# Shaping a nanobody against an alkyl hydroperoxide reductase F subunit domain

The starting design is a nanobody that rests its CDR2 and CDR3 loops against a helical face of its target, an alkyl hydroperoxide reductase F subunit domain protein from Gammaproteobacteria.

Target sequence: MLDQNIKTQLKAYLERLESPIELVAALDESDKAAQIKELVTEIAELSDKVTARFDGNNTRRPSFGVAKAGEQPRVFFAGLPMGHEFTSLILALLQVSGYAPKVSDEVLKPD

Starting nanobody: QVQLVESGGGLVQAGGSLRLSCAASGLISSIGAVAWFRRAPGKEREFVAAINWSLGPTYYADSVKGRFTISRDHAKNTVSLQMNSLRPEDTAVYYCAAERGDSALIPTGDEDYDYWGQGTRVTVSA

Predicted complex (target, then binder):
Amino acid sequence: MLDQNIKTQLKAYLERLESPIELVAALDESDKAAQIKELVTEIAELSDKVTARFDGNNTRRPSFGVAKAGEQPRVFFAGLPMGHEFTSLILALLQVSGYAPKVSDEVLKPD
Amino acid sequence: QVQLVESGGGLVQAGGSLRLSCAASGLISSIGAVAWFRRAPGKEREFVAAINWSLGPTYYADSVKGRFTISRDHAKNTVSLQMNSLRPEDTAVYYCAAERGDSALIPTGDEDYDYWGQGTRVTVSA
């Protein structure tokens, strides 16, 4: 699902996670649910701080939540967050982990 | 409306270094990625490196990783490309480009960039 350019960039963002997080999916048997399962699995493969779970209890299916590990999900996506919504996903992963971006420090650490 | 002006091109021997600068003016708070592209004679324009203006992550083409460093300066509204260990194959016109919007992901296709400078020529002699 994610191409290599996106994976490389997402992996760099995931290095900024301050706490482990979980992607908690609530799936049905739809094609969109299969795409969400693939997406959350690919994201979890990019970082040891990210795990995917498929025992979500959200009544909206398919969907997934973002949670700090051991906590309830705080941000939910009721569809496949691609295109414009992918930025919202990246920001949710960082914010839920406790990361607060620093604009000036980002310039000094390109890698 | 964003205007981009490149500087710093020139002639350098292989193994040398150059620093390119891109000065941005206008509504720069509305840009996402700022990138360098290059066009060698007889070739298509290709992605070199980019930085997300607000968030800071960078992305490099494989051919320049470890040799080139992109950076930004919010106070001066500039993006710079430090080019080290230059090779004759780095000879090209280098263009600064900016993406409109607020995406966290850096695109690598030139069709995704809305604003372009006029280019600065870099020649690396053997």

Numbering runs sequentially along each chain, not by an antibody scheme. From CDR2, Leu55 and Pro57 lie against target Tyr13, while Tyr59 covers target Asn5, Thr8 and Gln9. From CDR3, Leu105 meets a largely hydrophobic patch, flanked by backbone hydrogen bonds from Ala104 and Ile106.

Nothing here is measured: the structures are computed, and each effect on binding reflects a prediction model's assessment of the interface. Every variant is built on and compared with the parent, the best design so far.

## CDR2 and CDR3 across the helical face

What does Leu55Glu/Thr58Tyr/Leu105Asn/Ile106Met do? Leu55 contacts target Tyr13 and Arg16, Leu105 sits among target Ile6, Gln9, Phe86 and Ile90, and Ile106's backbone hydrogen-bonds to target Gln9. Thr58 has no steady partner.

Prediction: The variant is predicted to be strongly deleterious, with no reliable placement on the target. Making two interface leucines polar probably sacrifices hydrophobic packing, though no substitution is tested alone.

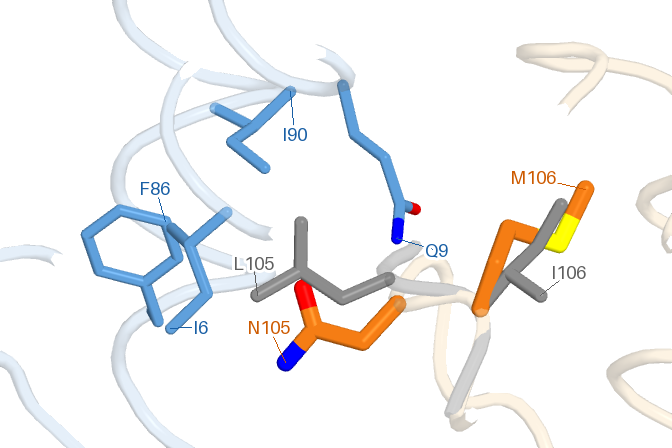
Leu105Asn and Ile106Met overlaid on the parent's pose, with old side chains gray, new ones orange, and target Ile6, Gln9, Phe86 and Ile90 blue. These views use one predicted model apiece and draw its polar contacts as dashes; the discussion ignores those that don't recur across predictions.

How does Ser54Asp/Gly56Ala/Asp102Lys fare? Ser54 grazes target Val103, Gly56 skims target Arg16 and Glu106, and Asp102 just reaches target Thr87.

Prediction: This combination is predicted to be deleterious. The binder's Lys102 packs against target Val107, while Asp54 brushes target Val103 and Val107 and Ala56 stays near target Arg16. A carboxylate beside two valines may cost more than the added packing returns.

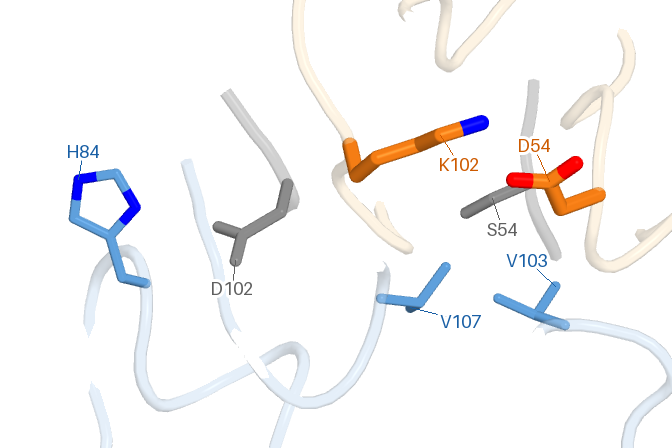
Asp102Lys and Ser54Asp with target His84, Val103 and Val107.

What follows from Pro57Val/Thr58Met/Tyr59His/Ile106Thr? Pro57 leans on target Tyr13 and Arg16, and Tyr59 lies along target Asn5, Thr8 and Gln9, hydrogen-bonding to the first. Ile106's backbone engages target Gln9, while Thr58 is free.

Prediction: A strongly deleterious effect is predicted, and the binding mode becomes uncertain. Histidine may be too short to replace tyrosine along the helix, but the other substitutions could contribute.

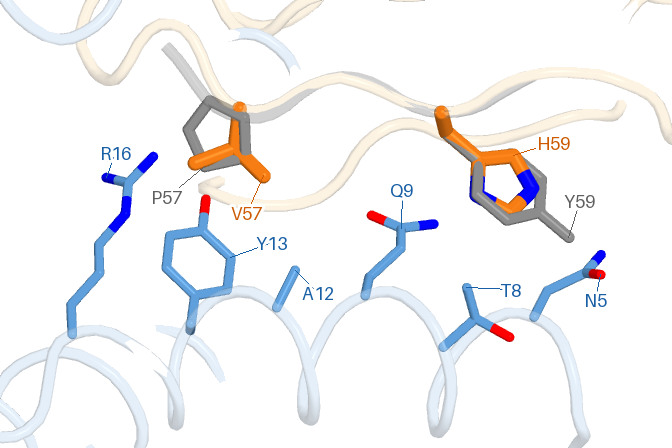
Pro57Val and Tyr59His overlaid on the parent's pose, with target Asn5, Thr8, Gln9, Tyr13 and Arg16.

What about Ser54Phe/Leu55Gly/Pro57Tyr/Ala104Leu? Ser54 borders target Val103, and Leu55 and Pro57 meet target Tyr13 and Arg16. Ala104 nestles against target Tyr13, Thr87 and Ile90, its backbone hydrogen-bonded to the first two.

Prediction: The set is predicted to be highly deleterious, yielding no dependable pose. Stripping away one packing side chain while enlarging three others plausibly spoils the fit around target Tyr13.

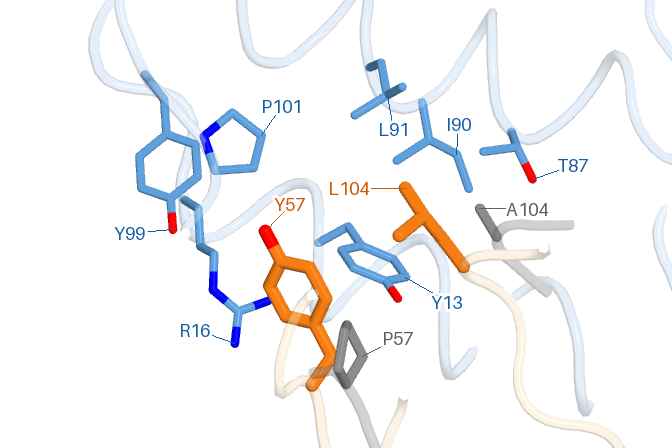
Ala104Leu and Pro57Tyr with target Tyr13, Arg16, Thr87, Ile90 and Leu91.

How does the interface respond to Gly56Asp/Asp102Arg/Ala104Leu? Gly56 lightly touches target Arg16 and Glu106, Asp102 grazes target Thr87, and Ala104 fits against target Tyr13, Thr87 and Ile90.

Prediction: The predicted effect is strongly deleterious, and no convincing complex forms. Leucine at 104 may push the backbone away from its hydrogen-bond partners, although the two charge changes cloud that reading.

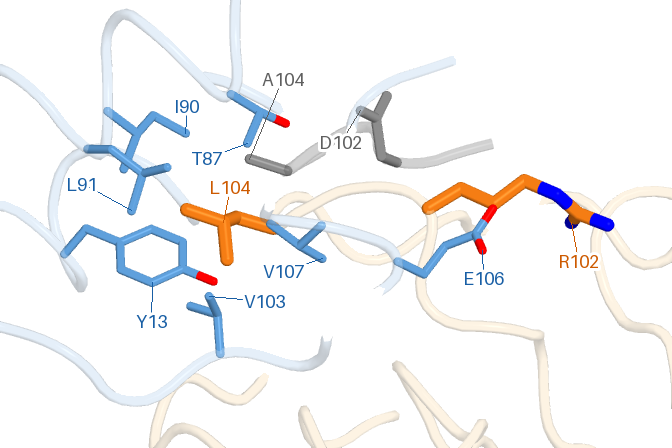
Ala104Leu and Asp102Arg with target Tyr13, Thr87, Ile90, Glu106 and Val107.

What happens with Leu55His/Pro57Trp/Tyr59Gln/Leu105Lys? The three CDR2 residues together cover target Asn5, Thr8, Gln9, Tyr13 and Arg16, and Leu105 occupies the patch around target Phe86.

Prediction: These substitutions are predicted to be severely deleterious, leaving the nanobody's position unresolved. Burying lysine's charge among hydrophobic residues is one likely penalty, and disturbed CDR2 packing is another.

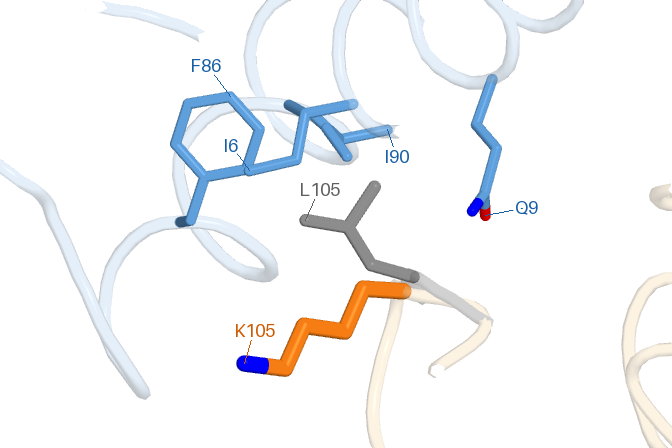
Leu105Lys overlaid on the parent's pose, with target Ile6, Gln9, Phe86 and Ile90.

What is the effect of Asn52Leu/Ser54Leu/Asp102Arg? The original residues make only glancing contact with target Tyr13, Val103 and Thr87, respectively.

Prediction: The trio is predicted to be strongly deleterious and cannot be placed with confidence. Such faint contacts do not explain so large an effect; Asn52 might help hold CDR2 in shape.

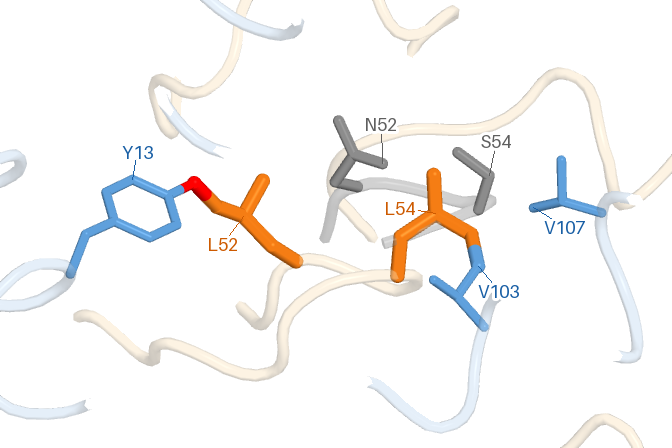
Ser54Leu and Asn52Leu with target Tyr13, Val103 and Val107.

## The CDR3 tip and its surroundings

What does Ser103Arg do? Ser103 only brushes target Thr87.

Prediction: The substitution is predicted to be neutral, so the starting design remains the parent. Arginine keeps the same faint contact, suggesting that this position has room for a long side chain but offers it no partner.

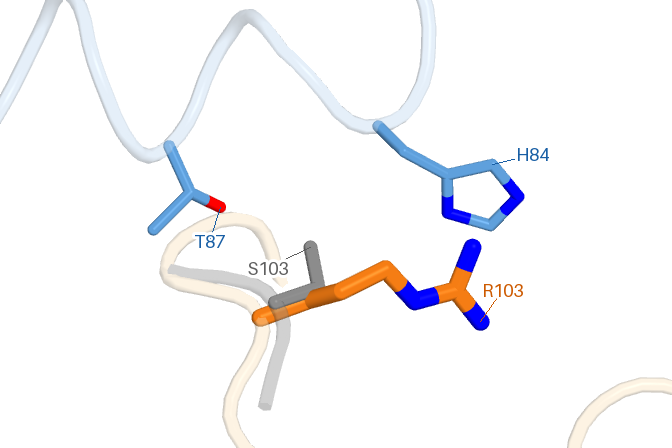
Ser103Arg with target His84 and Thr87.

How does Ala104Trp fare? Alanine packs against target Tyr13, Thr87 and Ile90, with backbone hydrogen bonds to the first two.

Prediction: Tryptophan is predicted to be deleterious. It reaches target Ile6, Gln9, Leu10 and Phe86 but gives up target Thr87, and the pose shifts. Asn52, Leu55 and Gly56 gain hydrogen bonds, yet Leu105 loses its packing against target Phe86 and Ile90, as does Tyr59 against target Asn5. The bulky ring seems to displace its own neighbor from the hydrophobic patch.

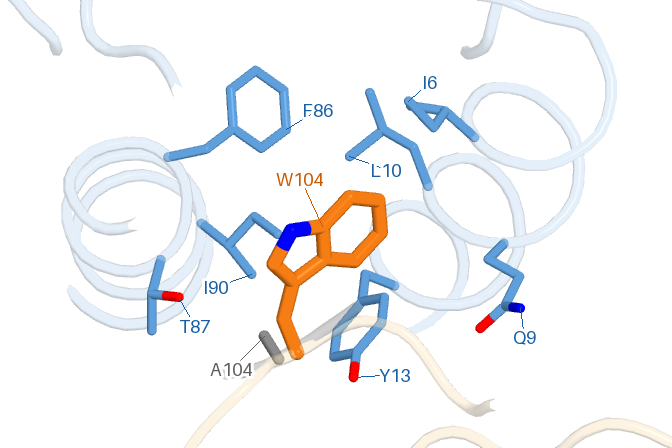
Ala104Trp with target Ile6, Gln9, Leu10, Tyr13, Phe86, Thr87 and Ile90.

What comes of Pro57Leu/Thr58Trp/Ala104Asn/Leu105Met? Pro57 rests on target Tyr13 and Arg16, and Thr58 lacks a steady contact. Ala104 and Leu105 span the surface from target Tyr13 and Thr87 to Ile6 and Phe86.

Prediction: The outcome is predicted to be highly deleterious, with no trustworthy pose. Asparagine may be too large and polar for alanine's niche, though its share cannot be separated out.

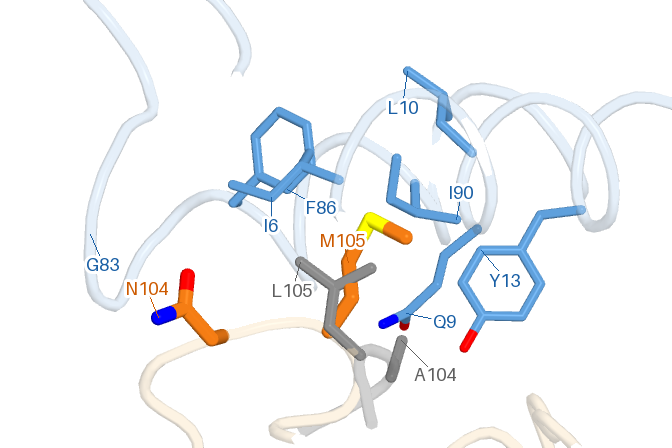
Leu105Met and Ala104Asn with target Ile6, Gln9, Tyr13, Phe86 and Ile90.

What happens with Pro57Gly/Asp102Arg/Leu105Ile? Pro57 lies against target Tyr13 and Arg16, Asp102 skims target Thr87, and Leu105 contacts target Ile6, Gln9, Phe86 and Ile90.

Prediction: This variant is predicted to be beneficial and becomes the parent. The pose shifts, Ile105 keeps leucine's partners, and Ile106 adds packing against target Gln9. Gly57 only grazes proline's former partners, while Arg102 brushes target Thr87 and Val107. A more flexible CDR2 and a differently branched hydrophobe may let the loops settle better, but the credit belongs to the set.

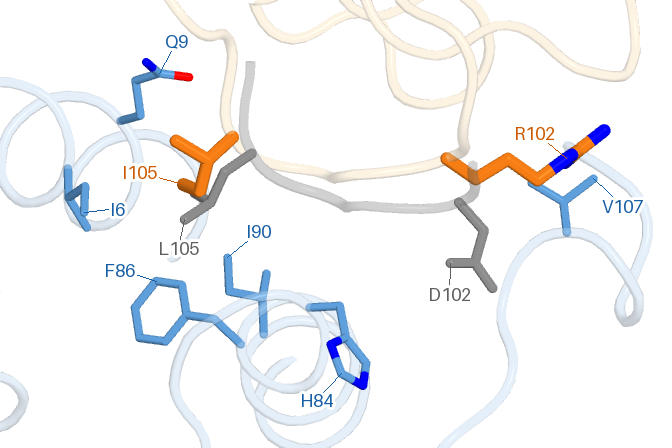
Leu105Ile and Asp102Arg with target Ile6, Gln9, His84, Phe86, Ile90 and Val107.

## The CDR2 turn and neighboring loops

What follows from Ser54Tyr/Gly57Ser/Ile106Thr? Ser54 grazes target Val103, Gly57 skims target Tyr13 and Arg16, and Ile106 meets target Gln9 through packing and a backbone hydrogen bond.

Prediction: Together they are predicted to be strongly deleterious, and no clear binding mode emerges. Threonine offers less nonpolar surface than isoleucine, and the larger CDR2 residues might also strain the turn.

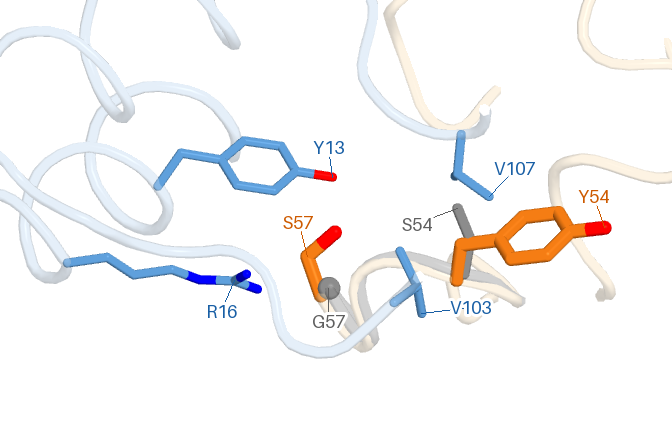
Ser54Tyr and Gly57Ser overlaid on the parent's pose, with target Tyr13, Arg16, Val103 and Val107.

What does Ser54Leu do alone? Serine makes marginal contact with target Val103.

Prediction: Leucine is predicted to be deleterious in this parent. It finds no steady partner, and Ile106 stops packing against target Gln9. The extra bulk apparently disturbs the fit without earning a contact in return.

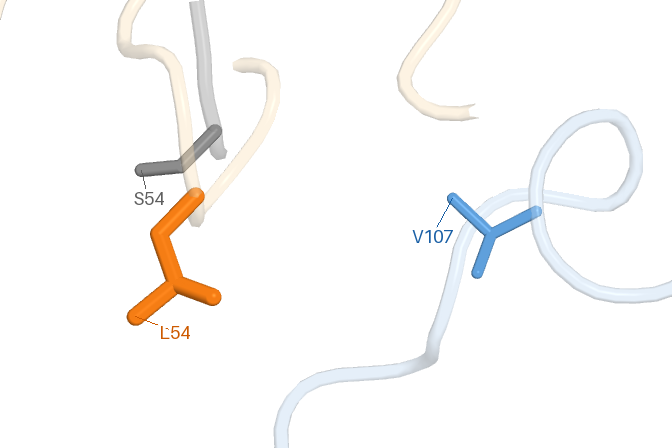
Ser54Leu with target Val107.

How does Leu55Tyr/Gly56Tyr/Ile106Thr fare? Leu55 presses on target Tyr13 and hydrogen-bonds through its backbone to target Arg16, which Gly56 brushes. Ile106 engages target Gln9.

Prediction: A severely deleterious result is predicted, without a reliable pose. Two adjacent aromatic rings may overcrowd the turn, and threonine could weaken the CDR3 packing.

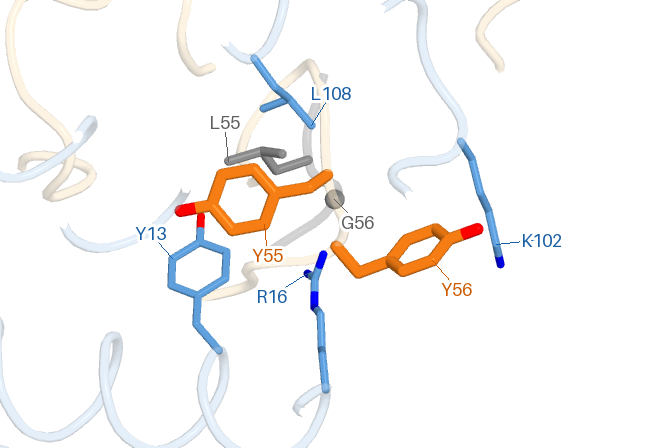
Leu55Tyr and Gly56Tyr overlaid on the parent's pose, with target Tyr13, Arg16, Lys102 and Leu108.

What about Ile28Thr? This CDR1 residue has no consistent contact with the target.

Prediction: The change is predicted to be neutral, and the parent stays as it is. Threonine also makes no steady contact, which probably explains the indifference.

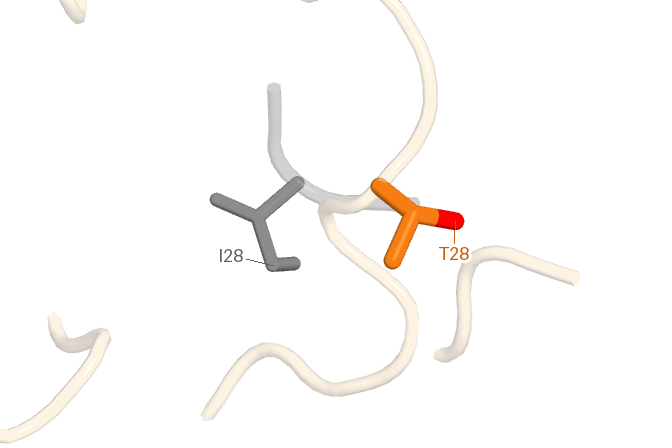
Ile28Thr, with the parent overlaid on the variant's pose and no target residue close enough to draw.

What is the effect of Ile28Thr/Val34Met/Trp53Phe/Arg102Asp? Of the residues replaced, only Arg102 touches the target, lightly, at its Thr87 and Val107.

Prediction: The combination is predicted to be beneficial, and all four substitutions carry forward. The restored Asp102 grazes target Thr87, and the other three still have no steady contact. The pose shifts, and Ile106 loses its packing against target Gln9. These contacts do not explain the gain, which might arise from how the loops are supported.

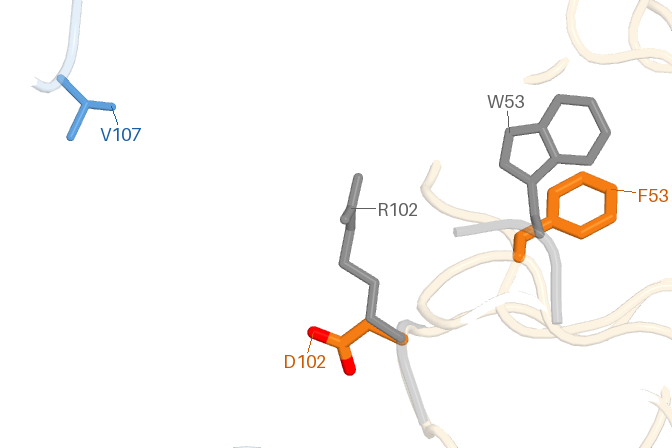
Arg102Asp and Trp53Phe with target Val107.

What does Ser54Leu do in this parent? Here Ser54 has no steady target contact.

Prediction: The substitution is predicted to be beneficial and is kept. Leu54 lightly touches target Thr87, Lys102, Val103 and Val107, and Asn52 gains a hydrogen bond to target Tyr13. Since the same substitution is unfavorable in the previous parent, the intervening changes probably position leucine where it can reach this partly nonpolar rim.

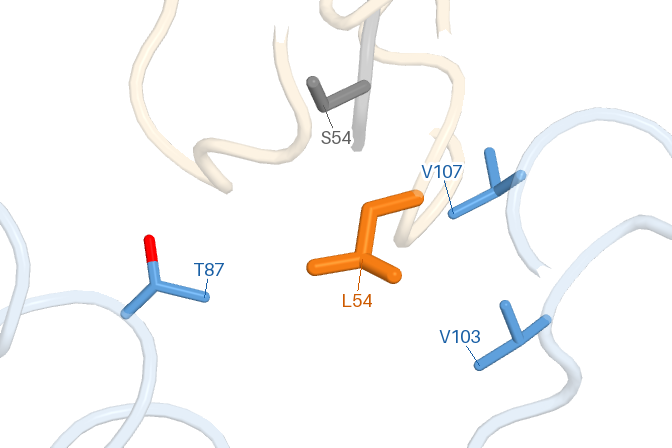
Ser54Leu with target Thr87, Val103 and Val107.

## The interface as a whole

The best design carries Ile28Thr/Val34Met/Trp53Phe/Ser54Leu/Pro57Gly/Leu105Ile. Relative to the start, this set is predicted to be strongly beneficial, and its interface is modelled with confidence.

Final nanobody: QVQLVESGGGLVQAGGSLRLSCAASGLTSSIGAMAWFRRAPGKEREFVAAINFLLGGTYYADSVKGRFTISRDHAKNTVSLQMNSLRPEDTAVYYCAAERGDSAIIPTGDEDYDYWGQGTRVTVSA

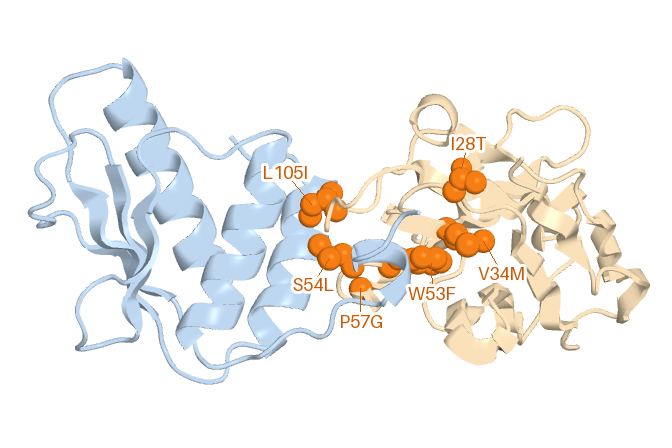
The final complex, with the target pale blue, the binder pale orange and side chains that differ from the start as orange spheres.

The predictions favor a binder that holds the helix bearing target Gln9 and Tyr13 with both loops. In CDR3, that means a small residue at 104, where alanine allows backbone hydrogen bonds to target Tyr13 and Thr87, and a branched hydrophobe at 105 against target Ile6, Phe86 and Ile90. Ile106 adds backbone hydrogen bonds to target Asn5 and Gln9.

In CDR2, the favored arrangement has polar Asn52 hydrogen-bonded to target Tyr13 and aromatic Tyr59 along target Asn5, Thr8 and Gln9. Aliphatic Leu55 packs against target Tyr13 and Leu91, its backbone bonded to target Arg16. Glycine suits position 57 in this design, while leucine at 54 helps only in the right surroundings.

The predictions disfavor bulk at 104, even when it adds contacts. Polar or charged residues at 55 and 105, large ones at 56 and 57, and threonine at 106 also look risky, although that evidence comes only from combined substitutions.